Target, a DUF547 domain-containing protein from Bacteroidota: MNFQRYWKTSILLLVSSIIFSACAVKDYDSNSQPISHSVFDSLLRRHVDEAGLVDYQGFIQDSVQFKEYLQLLSRHHPNDQNWTREERIAYWINAYNAFTIKLIMDYYPVTSIKDIKSGIPFVNTVWDIKFINIEGAEYDLNNIEHGILRPKYNEPRIHFAVNCASISCPKLQRFAYTGDKLDKQLDQAARDFLNDPAKNKLSAEKLELSKILNWYWGDFKDQYNSRVELVNEYVDEIEVAPDAEVDYLDYDWGLNGQK

Starting minibinder: MTFAKFLNAVLENDDTLSAKLRSIIERFLFEYDGGSDDDDDLIRRARNGDADAQDELGEYLILAVYVFSPDPDDQAKAEALFAQFRALNA

Here is the predicted structure of the unmutated complex.
């Protein structure tokens, strides 16, 4: 009798109950109006440097302002009636980034987001902590990215905008996303990521890319035949050969903090 | 071949994955397929080719698939992929 089989069976039954009750993200019945992200924009300009490193102690010192923004997010669930597509995408990117910052603040100091307690490995991670409440709907960070942003919008540039609090993540921008600027802001995020020598090492004959472009390449396949095509769209300093070698860098999970 | 390298090749080359199973594998790799200095003992041993560690990771992938996909076709596919990996490293 395999003890691991009984343990897996017990965990499967428990998690199946939780997942079944929260399986689908439906159109949310809310009459909310789009919100201003100006408070978050101001906090990002104040506490994120040009390299995208975060002064988490500064966010803690401004926790009253930050809490006001989180409450604004929590009281205004996006909906199809009153919000444009771009306003919904901007909201969910900002929510992902803001609640990631909150999670780090709550456990600060930490050396990595992965050091925040999780349950069962690979099934109940820090990204599966249900700590986000928006008009009574409960979310974790994985719901926002993989349940909402990825499946609903077909917008691969979100992978350059969501920040997981780690050195190898796309940098946290010094601005909040907004519906009216979304397209330009997402292009800027893509350019920032692909041109960052800390994230990718590029030459005409070889690409050493972030593992983000390995793991999530499936989201780019509708628009790009290759990683080379993607890089050549956003990187102007070099032209990468169509047959360039593609390899991937190690991913540094260290906290994206200043100091 | 490590399990992470096997799964990345599956994501690249296997067009038969359902959207749900693909997402589960991607999330698994996001957590597992990191840097060279991961402090997690299981991950470190698996990256270094330890057979017992790689089998344990495969069992966690199977668990994740059963947890996150009620579709028996996804469950069967994951079992087949794990069996394929074990055959390659036999």
């Amino acid at each position: 009798m395999n003890f691991q089989r009984y343990w897996k069976t017990s965990i499967l039954l428990l998690v199946s109950s939780i997942i079944f009750s929260a399986c689908a993200v439906k159109d949310y019945d809310s009459n909310s109006q789009p919100i201003s992200h100006s408070v978050f924009d101001s906090l990002l300009r104040r506490h994120v440097d040009e390299a995208g490193l975060v002064d988490y102690q500064g966010f803690i010192q401004d926790s009253v302002q930050f809490k006001e923004y989180l409450q604004l997010l929590s009281r205004h669930h996006p909906n199809d009636q009153n919000w444009t597509r771009e306003e919904r995408i901007a909201y969910w990117i900002n929510a992902y980034n803001a609640f990631t910052i909150k999670l780090i603040m709550d456990y600060y100091p930490v050396t990595s987001i992965k050091d925040i307690k999780s349950g069962i490995p690979f099934v109940n991670t820090v990204w599966d902590i249900k700590f986000i409440n928006i008009e009574g709907a409960e979310y974790d960070l994985n719901n926002i990215e993989h349940g909402i942003l990825r499946p609903k919008y077909n917008e691969p540039r979100i992978h350059f905008a969501v920040n997981c609090a780690s050195i190898s993540c796309p940098k946290l921008q010094r601005f909040a996303y907004t519906g009216d600027k979304l397209d330009k802001q997402l292009d800027q995020a893509a350019r920032d990521f692909l041109n960052d020598p800390a994230k990718n090492k590029l030459s005409a004959e070889k690409l050493e890319l972030s593992k983000i472009l390995n793991w999530y390449w499936g989201d780019f396949k509708d628009q790009y035949n290759s990683r080379v095509e993607l890089v050549n769209e956003y990187v102007d300093e070099i032209e990468v050969a169509p047959d360039a070698e593609v390899d991937y860098l190690d991913y540094d999970w260290g906290l994206n903090g200043q100091k | 071949m490590t399990f992470a390298k096997f799964l990345n090749a599956v994501l690249e080359n296997d067009d038969t994955l359902s959207a749900k199973l693909r997402s589960i594998i991607e999330r698994f790799l996001f957590e597992y397929d990191g840097g060279s200095d991961d402090d997690d003992d299981l991950i470190r041993r698996a990256r270094n080719g330890d057979a017992d560690a790689q089998d344990e990771l495969g069992e966690y992938l199977i668990l994740a698939v059963y947890v996150f996909s009620p579709d028996p076709d996804d469950q069967a596919k994951a079992e087949a992929l794990f069996a394929q990996f074990r055959a390659l490293n036999a």

All structures and binding outcomes below were computed, not measured.

## Candidate 1: E31A+N48D

Binder E31, in helix 2, touched target F122 and T125 and made a backbone hydrogen bond with K114; N48, in helix 3, had no stable partner. After E31A+N48D, predicted affinity was about the same, and the starting design was retained. A31 kept only the F122 contact and D48 had none, suggesting that the glutamate was dispensable here.

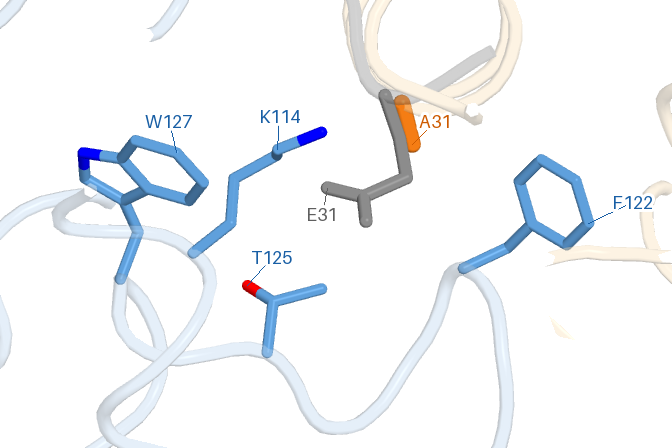
E31A near target K114, F122, T125 and W127, with the old side chain gray, the new orange and target residues blue. In every panel, a dashed line is a polar contact in that particular model; some don't hold up in repeat predictions, and the text doesn't count them.

## Candidate 2: E12L+Y66F

Binder E12, in helix 1, formed a salt bridge with target R227, while Y66, in helix 4, lay against L12. Following E12L+Y66F, the complex showed greatly impaired predicted binding. F66 touched target L12 and V15, but the new leucine merely grazed K221. Losing the charge pair was the likelier cause.

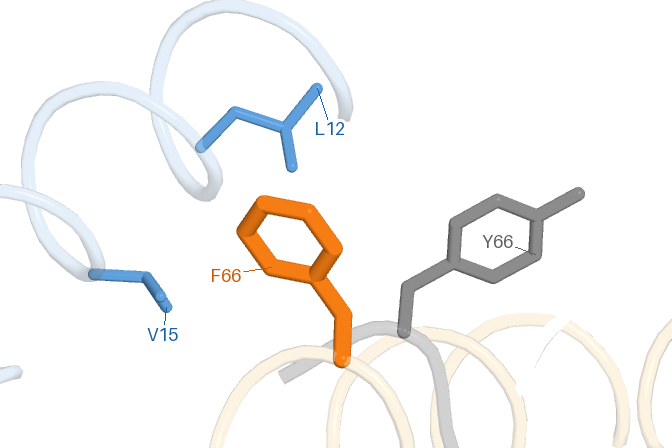
Y66F with target L12 and V15.

## Candidate 3: L29F+E31Y

In helix 2, binder L29 rested on target W215, and E31 met K114, F122 and T125. The L29F+E31Y variant was predicted to bind much more weakly than the best design so far. F29 touched target N214 and W215, and Y31 hydrogen-bonded to the F122 backbone, but the binder shifted, separating its F30 from W127. The added bulk may have fitted poorly.

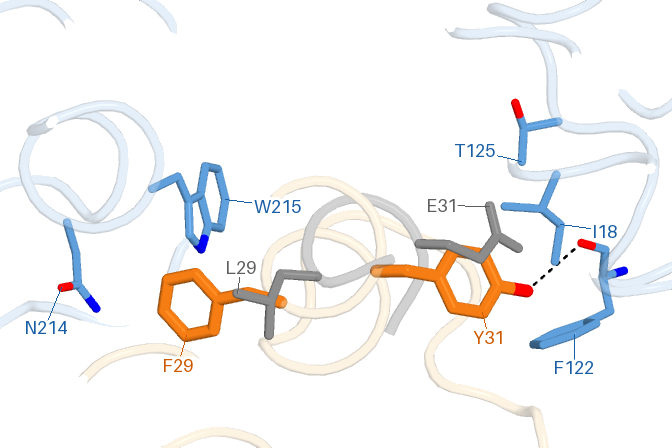
L29F+E31Y near target F122, N214 and W215, with the old binder superposed on the new pose.

## Candidate 4: E26K+L57A

Binder E26, in helix 2, paired with target R150 and touched Y216; L57, in helix 4, contacted F122. With E26K+L57A installed, the binder was expected to be far inferior. It could not be placed reliably on the target. Charge reversal beside R150 and reduced cover for F122 were both plausible causes.

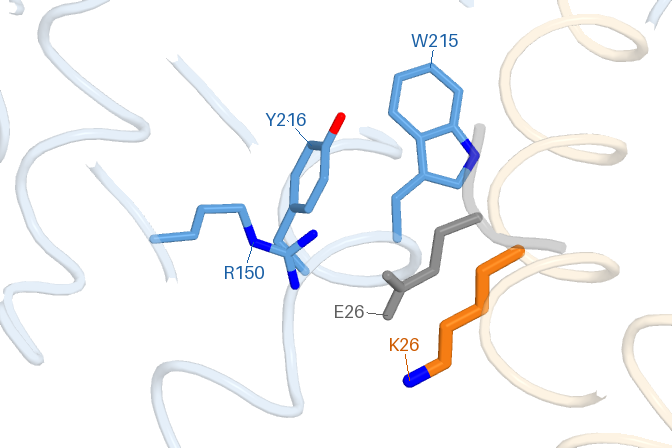
E26K with target R150, W215 and Y216.

## Candidate 5: Y32A+D52A

Binder Y32, in helix 2, leaned on target F122, whereas D52, in helix 4, had no lasting contact. Carrying Y32A+D52A, the binder formed a stronger predicted interaction and became the best design so far. A32 still touched F122 and A52 remained unengaged. The ring appeared unnecessary, but these contacts did not explain the gain.

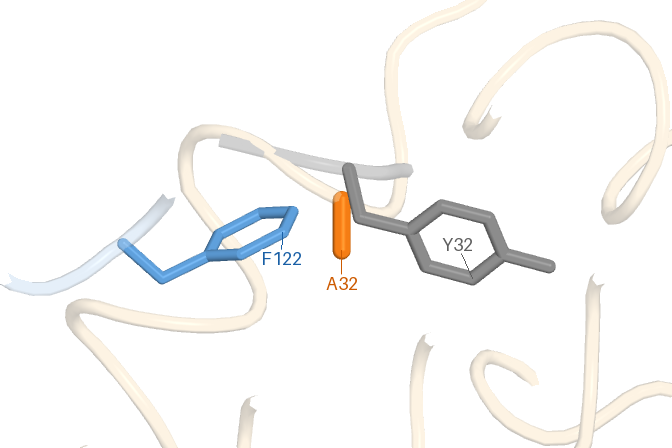
Y32A with target F122.

## Candidate 6: F28I+I43D

Binder F28 (helix 2) and I43 (helix 3) both pressed against target F122. After F28I+I43D, predicted affinity was much lower. Neither replacement held a contact, and the binder moved, bringing its E31 near the like-charged target D128. A smaller side chain and a carboxylate probably made a poor pocket for the F122 ring.

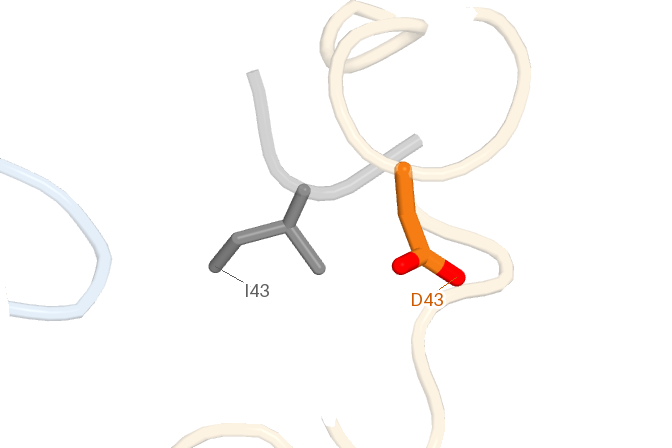
I43D, with the old binder superposed on the new pose and no target residue near enough to draw.

## Candidate 7: E26V+F28W

Binder E26 engaged target R150 and Y216, and F28 met F122. Following E26V+F28W, modelled binding was severely impaired. In an altered pose, V26 touched target W215 and Y216 without the salt bridge, and W28 only brushed F122. Hydrophobic contact may not have replaced the charge pair, or tryptophan may have been too large.

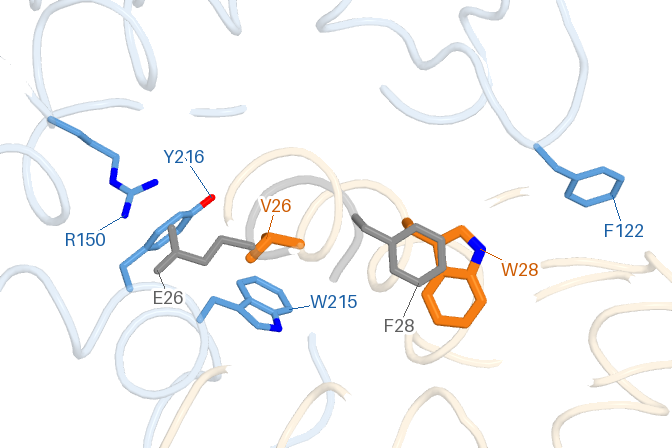
E26V+F28W with target F122, R150, W215 and Y216.

## Candidate 8: L29S+E59M

Binder L29 contacted target W215; E59, in helix 4, had no persistent partner in the best design so far. The L29S+E59M variant was a much weaker binder in the prediction. No dependable binding arrangement emerged. Serine may have removed useful nonpolar surface and destabilized helix 2, although its effect was not isolated.

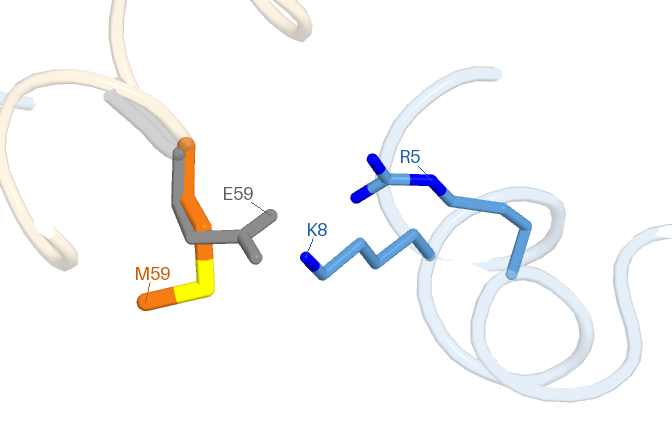
E59M near target R5 and K8, with the variant superposed on the earlier pose.

## Candidate 9: F30L+E31M

In helix 2, binder F30 nestled among target W127, C164, W215 and W253, while E31 touched F122, T125 and W127. With F30L+E31M installed, the binder was predicted to be inferior. M31 contacted target K114, F122 and T125, but L30 reached only W215 and W253. Leucine probably filled this aromatic site less completely.

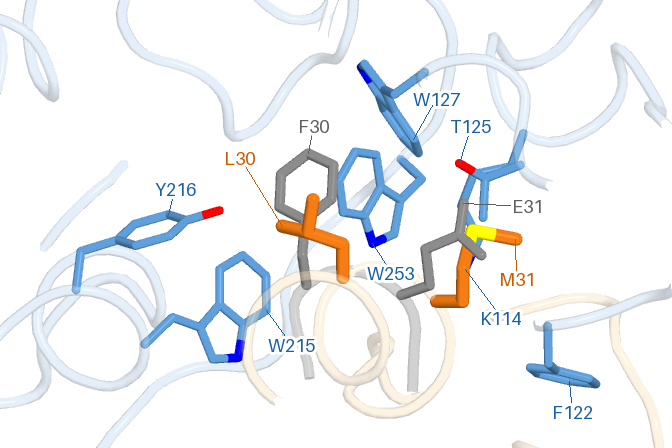
F30L+E31M with target residues including F122, W127, W215 and W253.

## Candidate 10: D39E+Y60K

Binder D39, in a loop, formed a salt bridge with target K114; Y60, in helix 4, covered P121 and F122. Carrying D39E+Y60K, the binder formed a far weaker predicted interaction. E39 lay near the acidic target D115, and K60 retained F122 but not P121. Repulsion and loss of the aromatic ring could each have contributed.

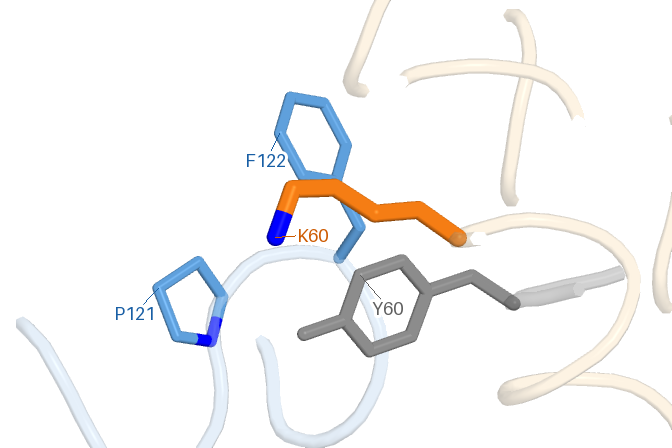
Y60K with target P121 and F122.

## Candidate 11: N8H+F68K

Binder N8, in helix 1, hydrogen-bonded to target N214, and F68, in helix 4, touched V123. After N8H+F68K, predicted affinity was higher, making this the best design so far. H8 preserved the hydrogen bond. K68 still touched target V123, and added a hydrogen bond to its backbone and a salt bridge with D128. Binder R27 also gained hydrogen bonds to target N142 and H146. These polar contacts plausibly helped, though neither edit was tested alone.

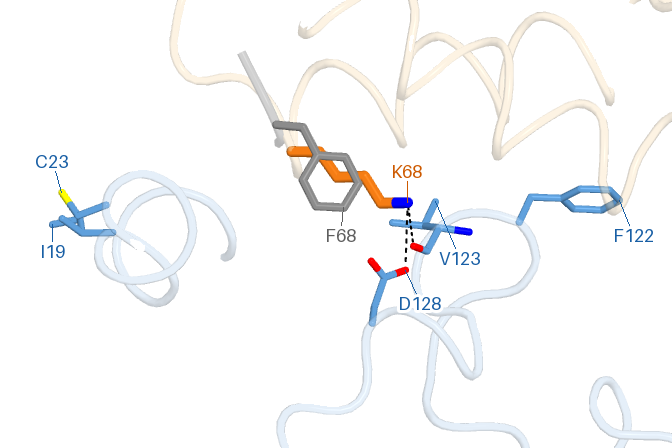
F68K with target residues including F122, V123 and D128.

## Candidate 12: E31A+D39E

Binder E31 now paired with target K114 and touched F122, while D39 had no regular partner. Following E31A+D39E, the complex showed impaired predicted binding. A31 kept F122 but met K114 only through a backbone hydrogen bond, and E39 was unengaged. Binder R47 also lost its salt bridge with target D250. E31A had seemed tolerated in candidate 1, so the newer K114 salt bridge or D39E may have made the difference.

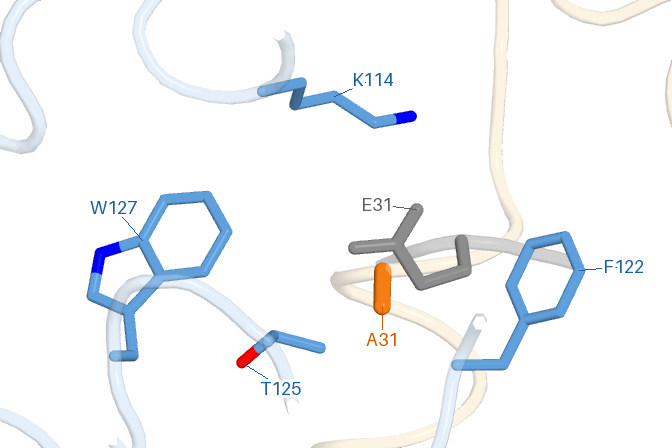
E31A with target K114, F122, T125 and W127.

## Candidate 13: E12R+E56L

Binder E12 paired with target R227 and made a backbone hydrogen bond with K221; E56, in helix 4, had no consistent contact. Set against the best design so far, E12R+E56L was a much weaker predicted binder. L56 stayed unengaged, while R12 hydrogen-bonded to target N214 and K221 but lost R227. Together with candidate 2, this suggested a preference for negative charge here.

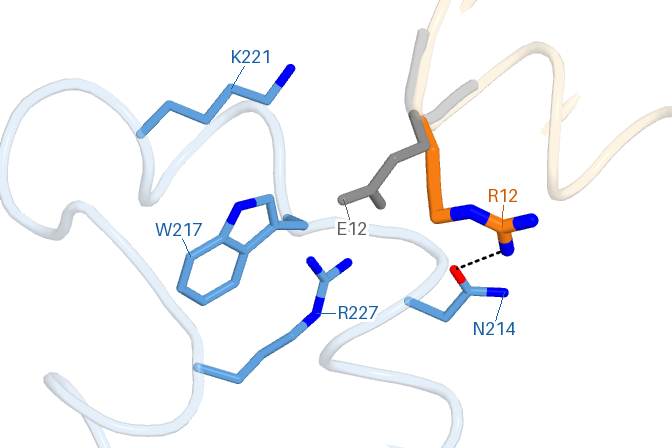
E12R with target N214, W217, K221 and R227.

## Candidate 14: F28Y+L29K

Binder F28 lay against target F122, and L29 now only skimmed W215. With F28Y+L29K installed, the binder was expected to be far inferior. Its position on the target was uncertain. A hydroxyl and a charge may have been unwelcome at these nonpolar positions.

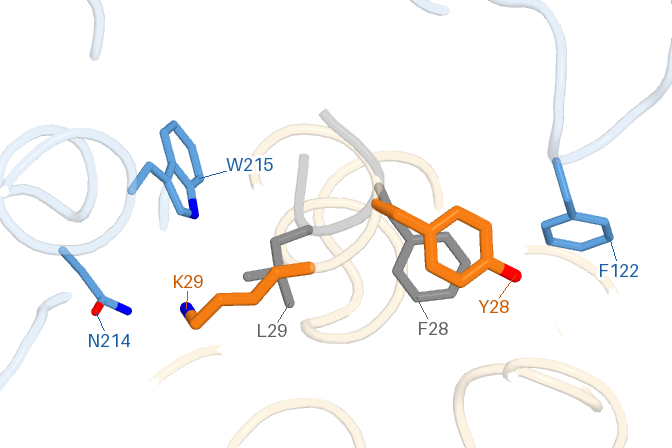
F28Y+L29K with target F122, N214 and W215.

## Candidate 15: S23L+Y60W

Binder S23, in helix 2, touched target H146, and Y60 covered P121 and F122. Carrying S23L+Y60W, the binder formed a predicted interaction that roughly matched the best design so far, and the edits were not kept. Both replacements preserved these contacts, suggesting room for larger side chains without clear benefit.

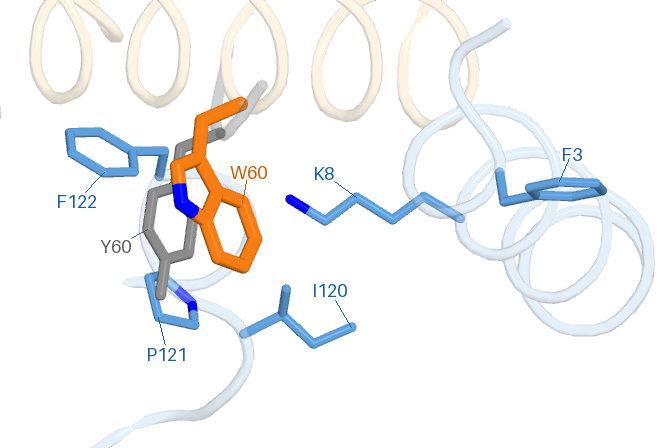
Y60W with target residues including I120, P121 and F122.

## Overall best design

Candidate 11, carrying N8H+Y32A+D52A+F68K, had a confidently modelled interface and was predicted to bind far better than the starting design.

Final sequence: MTFAKFLHAVLENDDTLSAKLRSIIERFLFEADGGSDDDDDLIRRARNGDAAAQDELGEYLILAVYVKSPDPDDQAKAEALFAQFRALNA

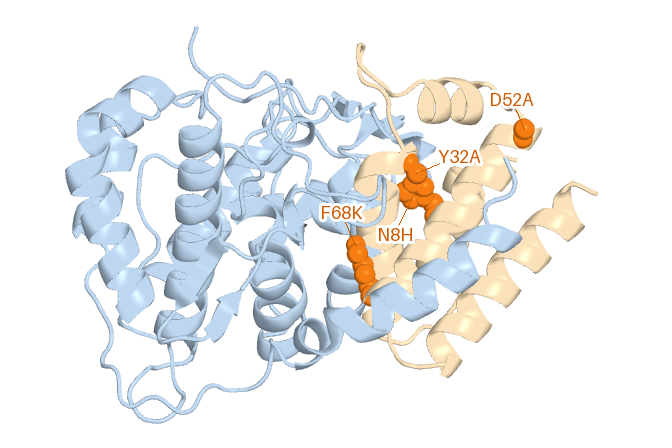
The final complex, with the target pale blue, the binder pale orange and changed side chains as orange spheres.

Because edits came in pairs, preferences at single positions remained inferences. The predictions favored a hydrophobic pocket for target F122, built from binder F28, I43, L57 and an aromatic residue at 60, and phenylalanine at binder 30 against target W127, W215 and W253. Binder 32 could be small, and leucine was preferred at 29.

Around these contacts, they favored complementary charges: binder E12 with target R227, E26 with R150, K68 with D128 and, less certainly, E31 with K114. Hydrogen bonds from binder H8 to target N214, and from R27 to N142 and H146, completed the pattern. The predictions argued against removing or reversing the charges at binder 12 and 26, replacing F28 or L29, shrinking F30, lengthening D39, or placing charged residues in the pocket around target F122.